# Side-chain recognition at the surface of a VOC family protein

The target, a VOC family protein from Bacillota, possibly a single domain of it: MNIHHIGYLVKRLEKAAAAFEALGYGREGDVTRDELRGIDILFLEKDGYRIELVSPYRPDSVVSGLLKTHKNAPYHICYGSGDFAADLAALEGGGYLRMGDPQAAPAIGGRRVVFLMHPAMGMIEVLEEKVPEEKGKAV

The starting design, a 94-residue minibinder: NLKKEFKEVKKELKKARKKAHKKFKKKSGGDDDEDKEMMKVLKEFRSTAKKIIKKFRKKAEKKGNDDDKKKYTKLINMLQEYAIAEANELYLSR

Predicted starting complex, target first:
């Protein structure tokens, strides 16, 4: 698996973006609103490293509680997977807990992501970078 | 209505996290045991969250029309994401 991004939870998206830009990060695309999760997302990139800035836009956002206890900080690393089933099985065999079913992420073109947790390091995200083409299943 | 039940399910998930956090604090004694106890409470929370969300899904599926189906599928997906965030809060608040 390849590193895709570091998820970085922030209270104020544009203030945090300006702080990263002062370090030489550039914006990678526009702010994307993820209505499922109640968050705004902005990707920043520098030297092959990608930061996913995440900020709640509504009080019932999935991250509003976390922001209260984990202010302005990274909260996961995302890895791109070329073989989603095999990589998830290997991670679970290595002591990671899968925390749900894969779900689409609008900020990355609707590709599926899944979160896992390991007590020694915290939360990771796995992104399905290649979706196998399945012929003969129109519905 | 589904919005009221959705709010109640979010409260149930938060209560489950708080209960798991108290259990972790009660049993955590040393640095080496901390990771083992955290794994245990994360597994318990994951199992409890699945049951809570499954109960909501069963109630919502009794509606049966296409508009309600799309609505409750979105709400179920939101609850799954909320449960993931609650699990991370459990971990980070250790």
């Amino acid at each position: 698996m390849n590193i895709h991004h570091i998820g970085y939870l922030v209270k104020r998206l544009e203030k945090a973006a300006a702080a990263f830009e002062a370090l030489g990060y550039g914006r990678e695309g526009d702010v994307t609103r993820d209505e499922l999760r109640g968050i705004d997302i902005l990707f920043l990139e520098k030297d092959g490293y990608r930061i996913e800035l995440v900020s709640p836009y509504r009080p019932d956002s999935v991250v509003s509680g976390l922001l209260k206890t984990h202010k302005n900080a990274p909260y996961h690393i995302c890895y791109g997977s070329g073989d989603f089933a095999a990589d998830l099985a290997a991670l679970e065999g290595g002591g990671y807990l899968r925390m749900g079913d894969p779900q689409a992420a609008p900020a990355i073109g609707g590709r599926r992501v899944v979160f896992l947790m390991h007590p020694a390091m915290g939360m990771i995200e796995v992104l399905e970078e290649k979706v196998p083409e399945e012929k003969g299943k129109a519905v | 209505n589904l919005k009221k039940e959705f709010k109640e399910v979010k409260k149930e998930l938060k209560k489950a996290r708080k209960k798991a956090h108290k259990k972790f604090k009660k049993k955590s004694g040393g640095d080496d045991d901390e990771d083992k106890e955290m794994m245990k409470v994360l597994k318990e929370f994951r199992s409890t969250a699945k049951k809570i969300i499954k109960k909501f899904r069963k109630k919502a599926e009794k509606k049966g029309n296409d508009d309600d189906k799309k609505k409750y599928t979105k709400l179920i997906n939101m609850l799954q994401e909320y449960a993931i965030a609650e699990a991370n809060e459990l971990y980070l608040s250790r």

The binder meets the target mainly through its second and third helices. Helix 2 lies against target L97, M117 and P119. Helix 3 runs from the target loop bearing E35, L36 and R37, past V62, F115 and M123, to L66 and H70. All structures here are computed, and the effect of each replacement is inferred from those predictions, not measured. Each variant is compared with the current lead, initially the starting design.

## M78→Q + E89→L

M78→Q + E89→L leaves the ranking essentially unchanged. Glutamine rests on target L36 as methionine did, while leucine keeps the contact with target L66 and adds G65. The extra nonpolar contact brings no evident benefit, and the starting design remains the lead.

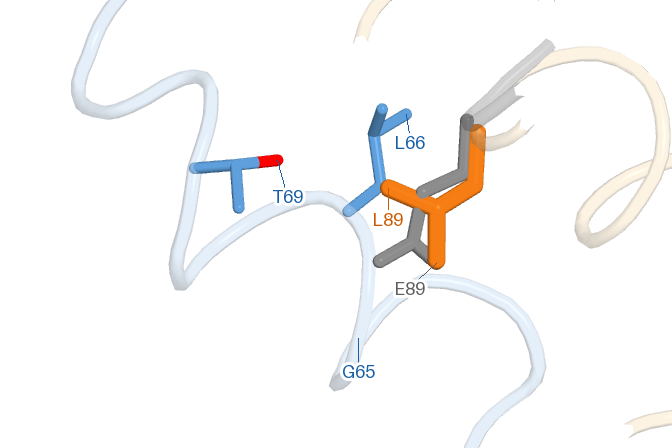
E89→L beside target G65, L66 and T69, with the old side chain gray, the new one orange and target residues blue. The close-ups each come from a single predicted structure, whose polar contacts are dashed; the text goes by what most predictions agree on, which may be fewer bonds.

## K43→R + N77→K

With K43→R + N77→K, predicted binding stays about level. Arginine still lies against target L97, and lysine preserves the contacts with target L36 and Q103. The hydrogen bond to Q103 uses the binder's backbone, which may explain why a different side chain can keep it.

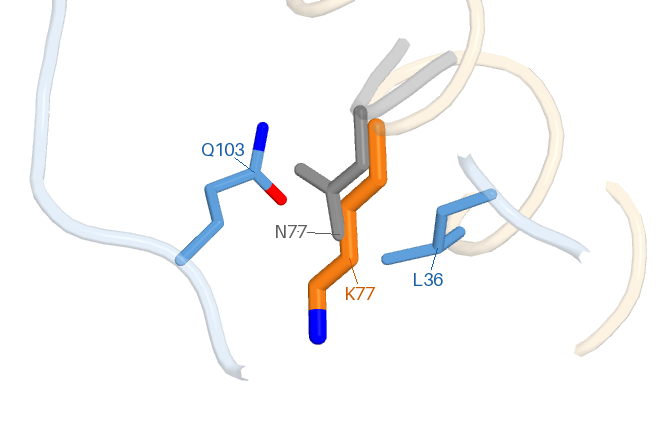
N77→K beside target L36 and Q103.

## M39→R + M78→R

M39→R + M78→R ranks higher and becomes the current lead. In helix 2, R39 gives up target L97, keeps P119 and hydrogen-bonds to the backbone of G95. In helix 3, R78 retains target L36 despite the like charge of nearby target R58. Arginine combines a long stem for packing with a tip that donates hydrogen bonds, which plausibly suits these loops, but neither replacement can be credited separately.

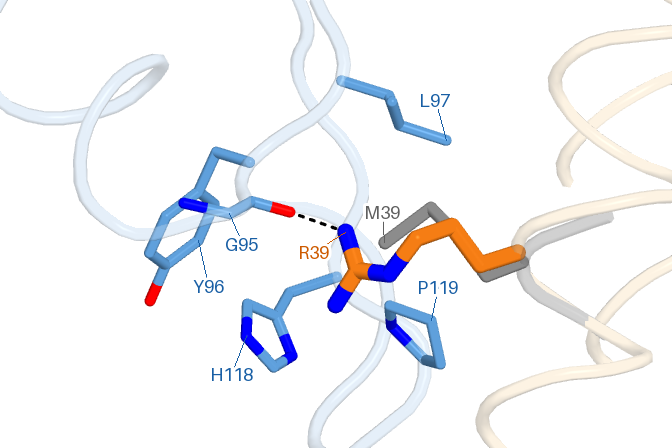
M39→R near target G95, L97 and P119.

## A85→M + Y91→W

A85→M + Y91→W gives a predicted gain, and both replacements are carried forward. Alanine reached only target V62, whereas the longer, flexible methionine also meets V63, Y75, F115 and M123, apparently filling a hydrophobic hollow. Tryptophan adds target M121 and keeps the hydrogen bond to the P119 backbone, but loses that to G122. Binder R78 also shifts, now hydrogen-bonding to the backbone of target E35 and L36.

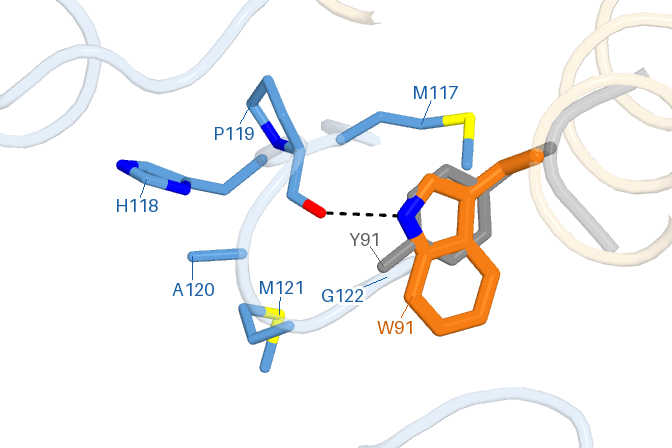
Y91→W among target M117, P119, M121 and G122.

## D35→E + S93→N

D35→E + S93→N ranks alongside the lead. The longer acid in helix 2 touches the same target residues, P119 and A120. Binder position 93 only grazes the target, near T69, with either side chain, so it probably has little to contribute.

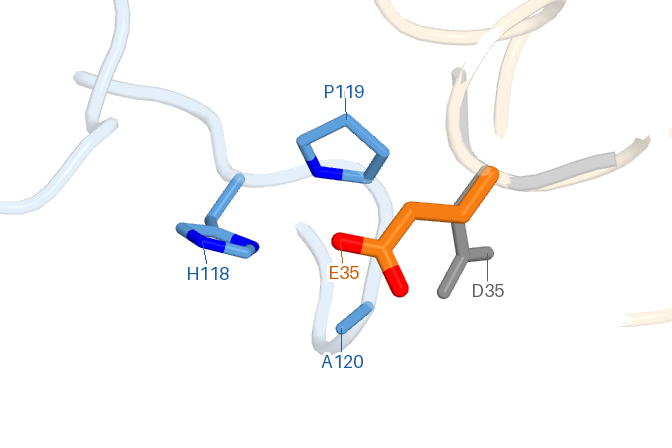
D35→E beside target P119 and A120.

## D31→G + D35→E

For D31→G + D35→E, the prediction hardly moves. Binder position 31 has no lasting contact with the target before or after, and glutamate again takes over aspartate's contacts with target P119 and A120.

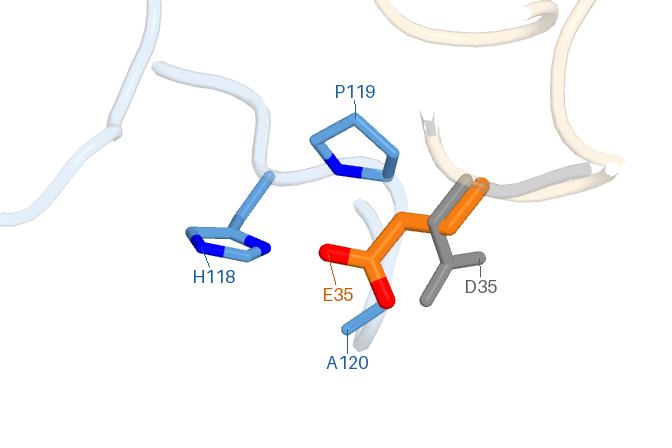
D35→E near target H118, P119 and A120.

## D35→E + N88→L

D35→E + N88→L is predicted to bind about as well as the lead. Binder position 35 behaves as before. In helix 3, leucine cannot make asparagine's hydrogen bond to the backbone of target Y75, but it packs against L66 and Y75 as well as M123. Nonpolar contact may compensate for the lost bond.

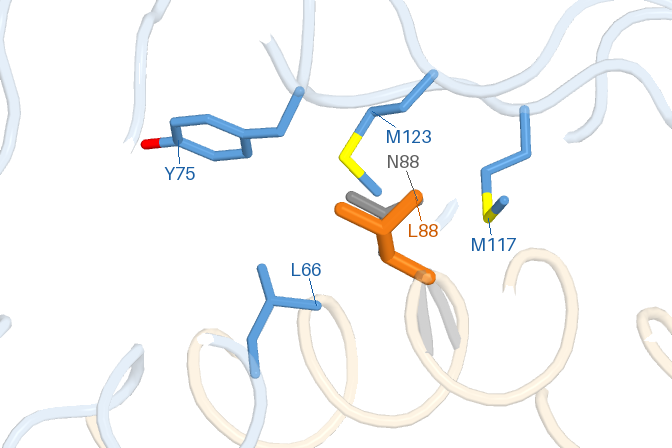
N88→L among target L66, Y75, M117 and M123.

## E81→D + I84→L

E81→D + I84→L ranks lower. Aspartate keeps the salt bridge to target R37, and leucine adds target M123 to M99 and F115, so the local contacts do not explain the result. Binder N77 loses target Q103, however, and binder R78 loses its bond to the target E35 backbone, suggesting that small shape changes disturb the seating of helix 3.

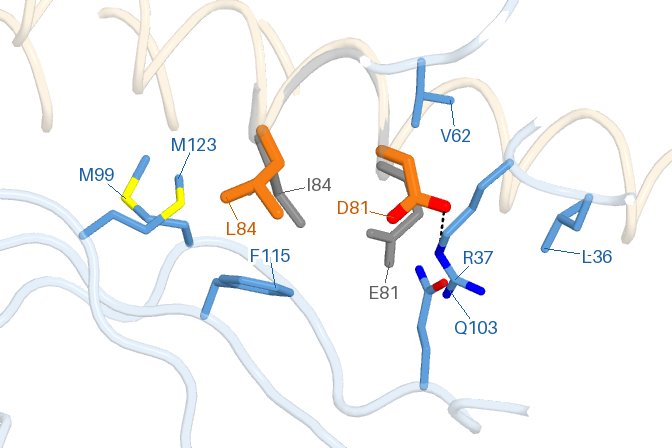
E81→D + I84→L near target R37, V62, M99, F115 and M123.

## D35→E + W91→Y

D35→E + W91→Y makes no appreciable difference to the ranking. Glutamate again rests on target P119 and A120. Tyrosine covers the same target residues as tryptophan and restores the hydrogen bond to the G122 backbone. This suggests that the earlier predicted gain owed more to binder M85 than to W91.

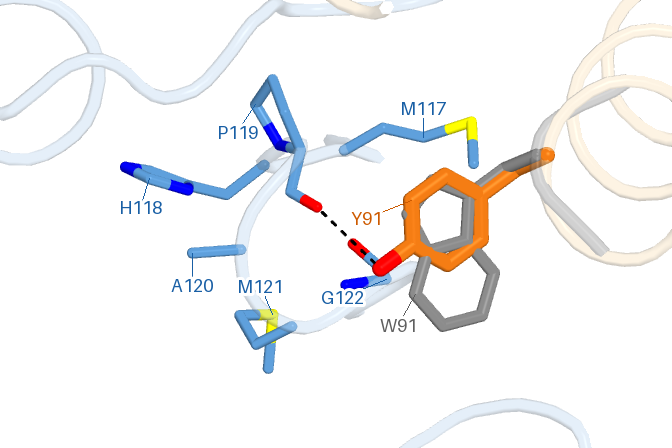
W91→Y among target M117, P119, M121 and G122.

## R78→I + E81→Y

A predicted loss follows R78→I + E81→Y. Isoleucine touches target L36 but forfeits arginine's backbone hydrogen bonds and its salt bridge to target E35. Tyrosine reaches target F115 but cannot pair its way to a salt bridge with R37. Packing seems a poor substitute for charge pairing here, although either replacement could be responsible.

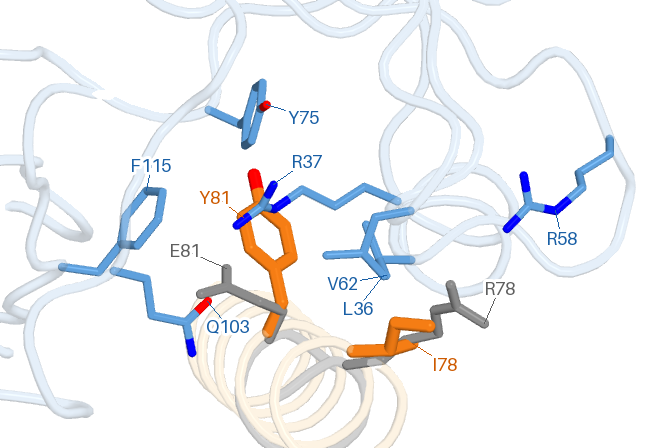
R78→I + E81→Y near target L36, R37, R58 and F115.

## K43→L + L92→F

K43→L + L92→F ranks level with the lead. Leucine meets target L97 as lysine did, so charge appears dispensable at binder position 43. Near the end of helix 3, phenylalanine adds target Y75 to L66 and H70 without a predicted advantage.

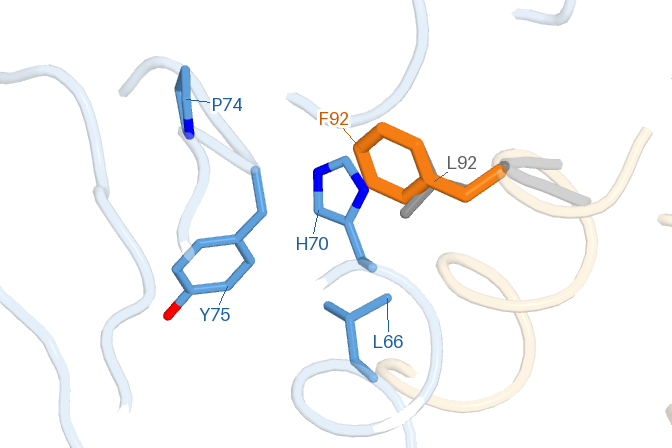
L92→F beside target L66, H70 and Y75.

## Q80→I + E81→R

Q80→I + E81→R is predicted to bind far worse. Isoleucine loses glutamine's hydrogen bond to target Q103 and makes only glancing contact. Arginine puts a positive charge beside target R37, where glutamate formed a salt bridge. Turning attraction into repulsion is the likeliest cause, though the lost hydrogen bond may contribute.

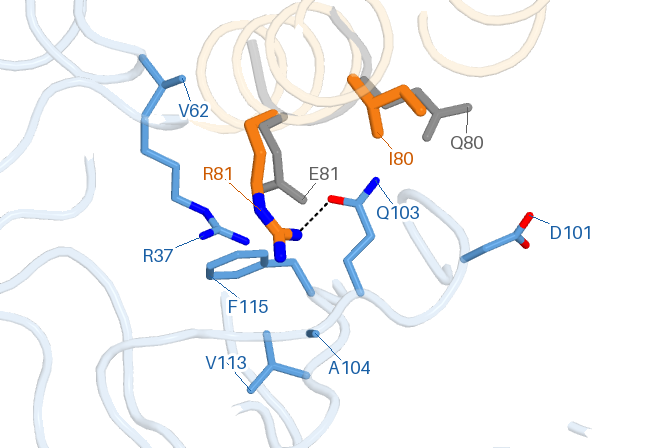
Q80→I + E81→R near target R37, V62, Q103 and F115.

## W91→Y + L92→I

The ranking holds steady with W91→Y + L92→I. Tyrosine gives up target M121 but regains the bond to the G122 backbone, while isoleucine keeps target L66 and H70 and adds T69. This end of helix 3 seems to accept several aromatic and aliphatic shapes.

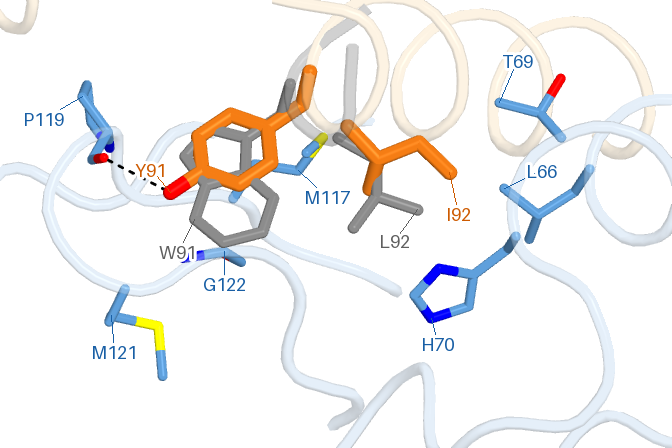
W91→Y + L92→I near target L66, H70, M117 and P119.

## R78→Q + A87→M

R78→Q + A87→M ranks below the lead. Methionine packs against target L97, M99 and M117, where alanine made little contact. Glutamine touches target L36 but loses the salt bridge to target E35 and the bonds to that loop's backbone. Those losses probably outweigh the new packing, although crowding by methionine cannot be excluded.

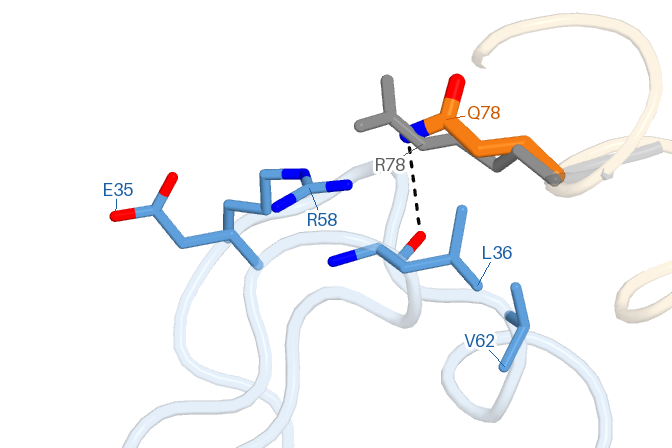
R78→Q beside target E35, L36 and R58.

## K43→S + N88→R

K43→S + N88→R is predicted to bind worse. Serine still touches target L97, and arginine keeps the bond to the target Y75 backbone while adding packing on L66 and Y75. The contacts give no clear reason. Arginine's charge may be costly in these nonpolar surroundings, or serine may support helix 2 poorly.

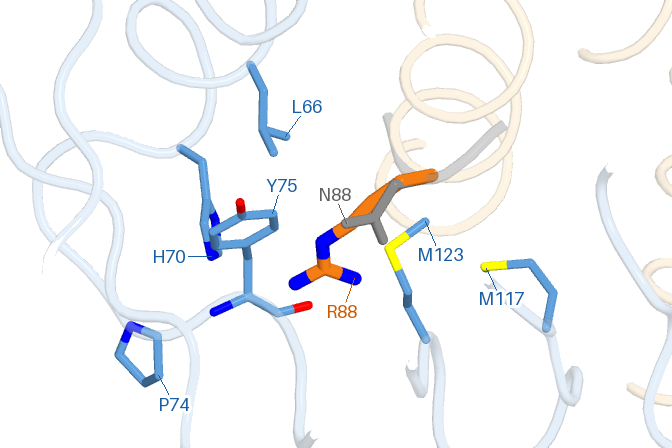
N88→R among target L66, Y75 and M123.

## M85→Y + N88→W

M85→Y + N88→W brings a large predicted loss. Tyrosine exchanges target M123 for L66 and hydrogen-bonds to Y75. Tryptophan spreads across target L66, Y75, M117 and M123 but loses the bond to the Y75 backbone. Meanwhile, binder R78 loses its bonds to the backbone of target E35 and L36. Bulky rings one turn apart may overfill the site and displace the helix.

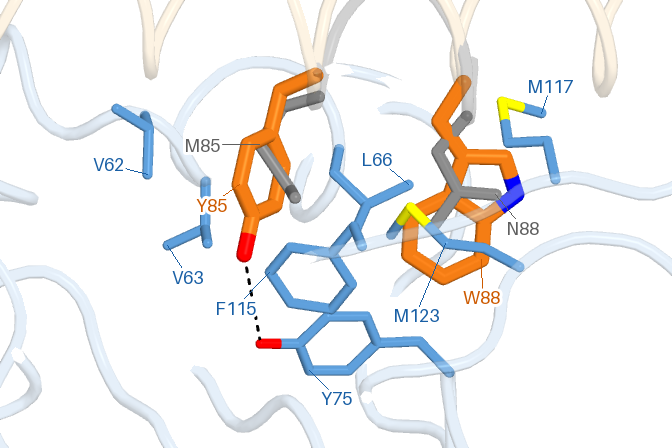
M85→Y + N88→W among target V62, L66, Y75, F115 and M123.

## R39→M + N88→Y

R39→M + N88→Y ranks about the same as the lead. Methionine trades the bond to the target G95 backbone for contact with L97. Tyrosine covers target L66, Y75, M117 and M123 while keeping the Y75 backbone bond, so a ring can fit here alongside binder M85. Binder R39 appears dispensable, unless tyrosine offsets its loss.

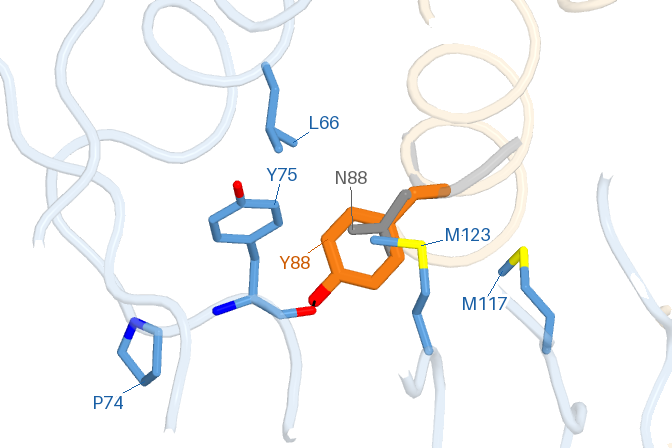
N88→Y among target L66, Y75, M117 and M123.

## The final design

The best design carries M39→R + M78→R + A85→M + Y91→W. It ranks far higher than the start, and its interface is predicted with confidence.

Its sequence: NLKKEFKEVKKELKKARKKAHKKFKKKSGGDDDEDKEMRKVLKEFRSTAKKIIKKFRKKAEKKGNDDDKKKYTKLINRLQEYAIMEANELWLSR

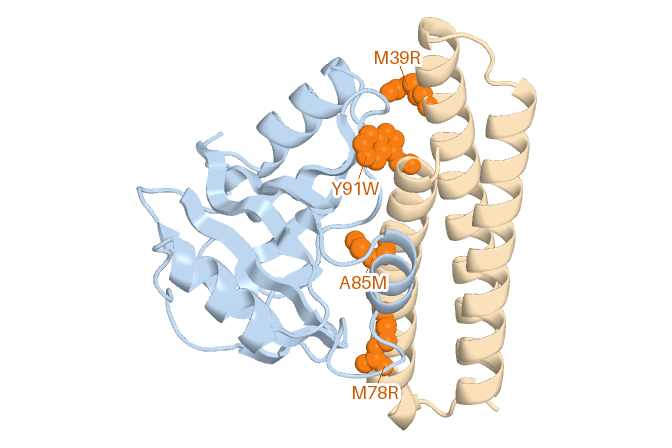
The final complex, with the target pale blue, the binder pale orange and side chains that differ from the start as orange spheres.

## What this target wants from a binder

The predictions favor a hydrophobic center flanked by matched charges on helix 3. Binder position 85 suits a flexible nonpolar side chain such as methionine, reaching target V62, V63, Y75, F115 and M123, with binder I84 alongside. Arginine at binder position 78 engages target E35 and its loop backbone, and glutamate at 81 pairs with target R37. Every variant that removes either from the lead ranks lower, though always with a second replacement present.

Other binder positions appear more permissive. Position 91 takes tryptophan or tyrosine against target M117 and P119, position 92 takes leucine, isoleucine or phenylalanine against target L66, and position 88 accepts asparagine, leucine or tyrosine. Helix 2 covers target L97 and P119 with several different side chains.

The predictions argue against a positive charge facing target R37, trading the salt bridges for packing, or crowding binder positions 85 and 88 with large rings together. Additional contact alone does not reliably improve predicted binding.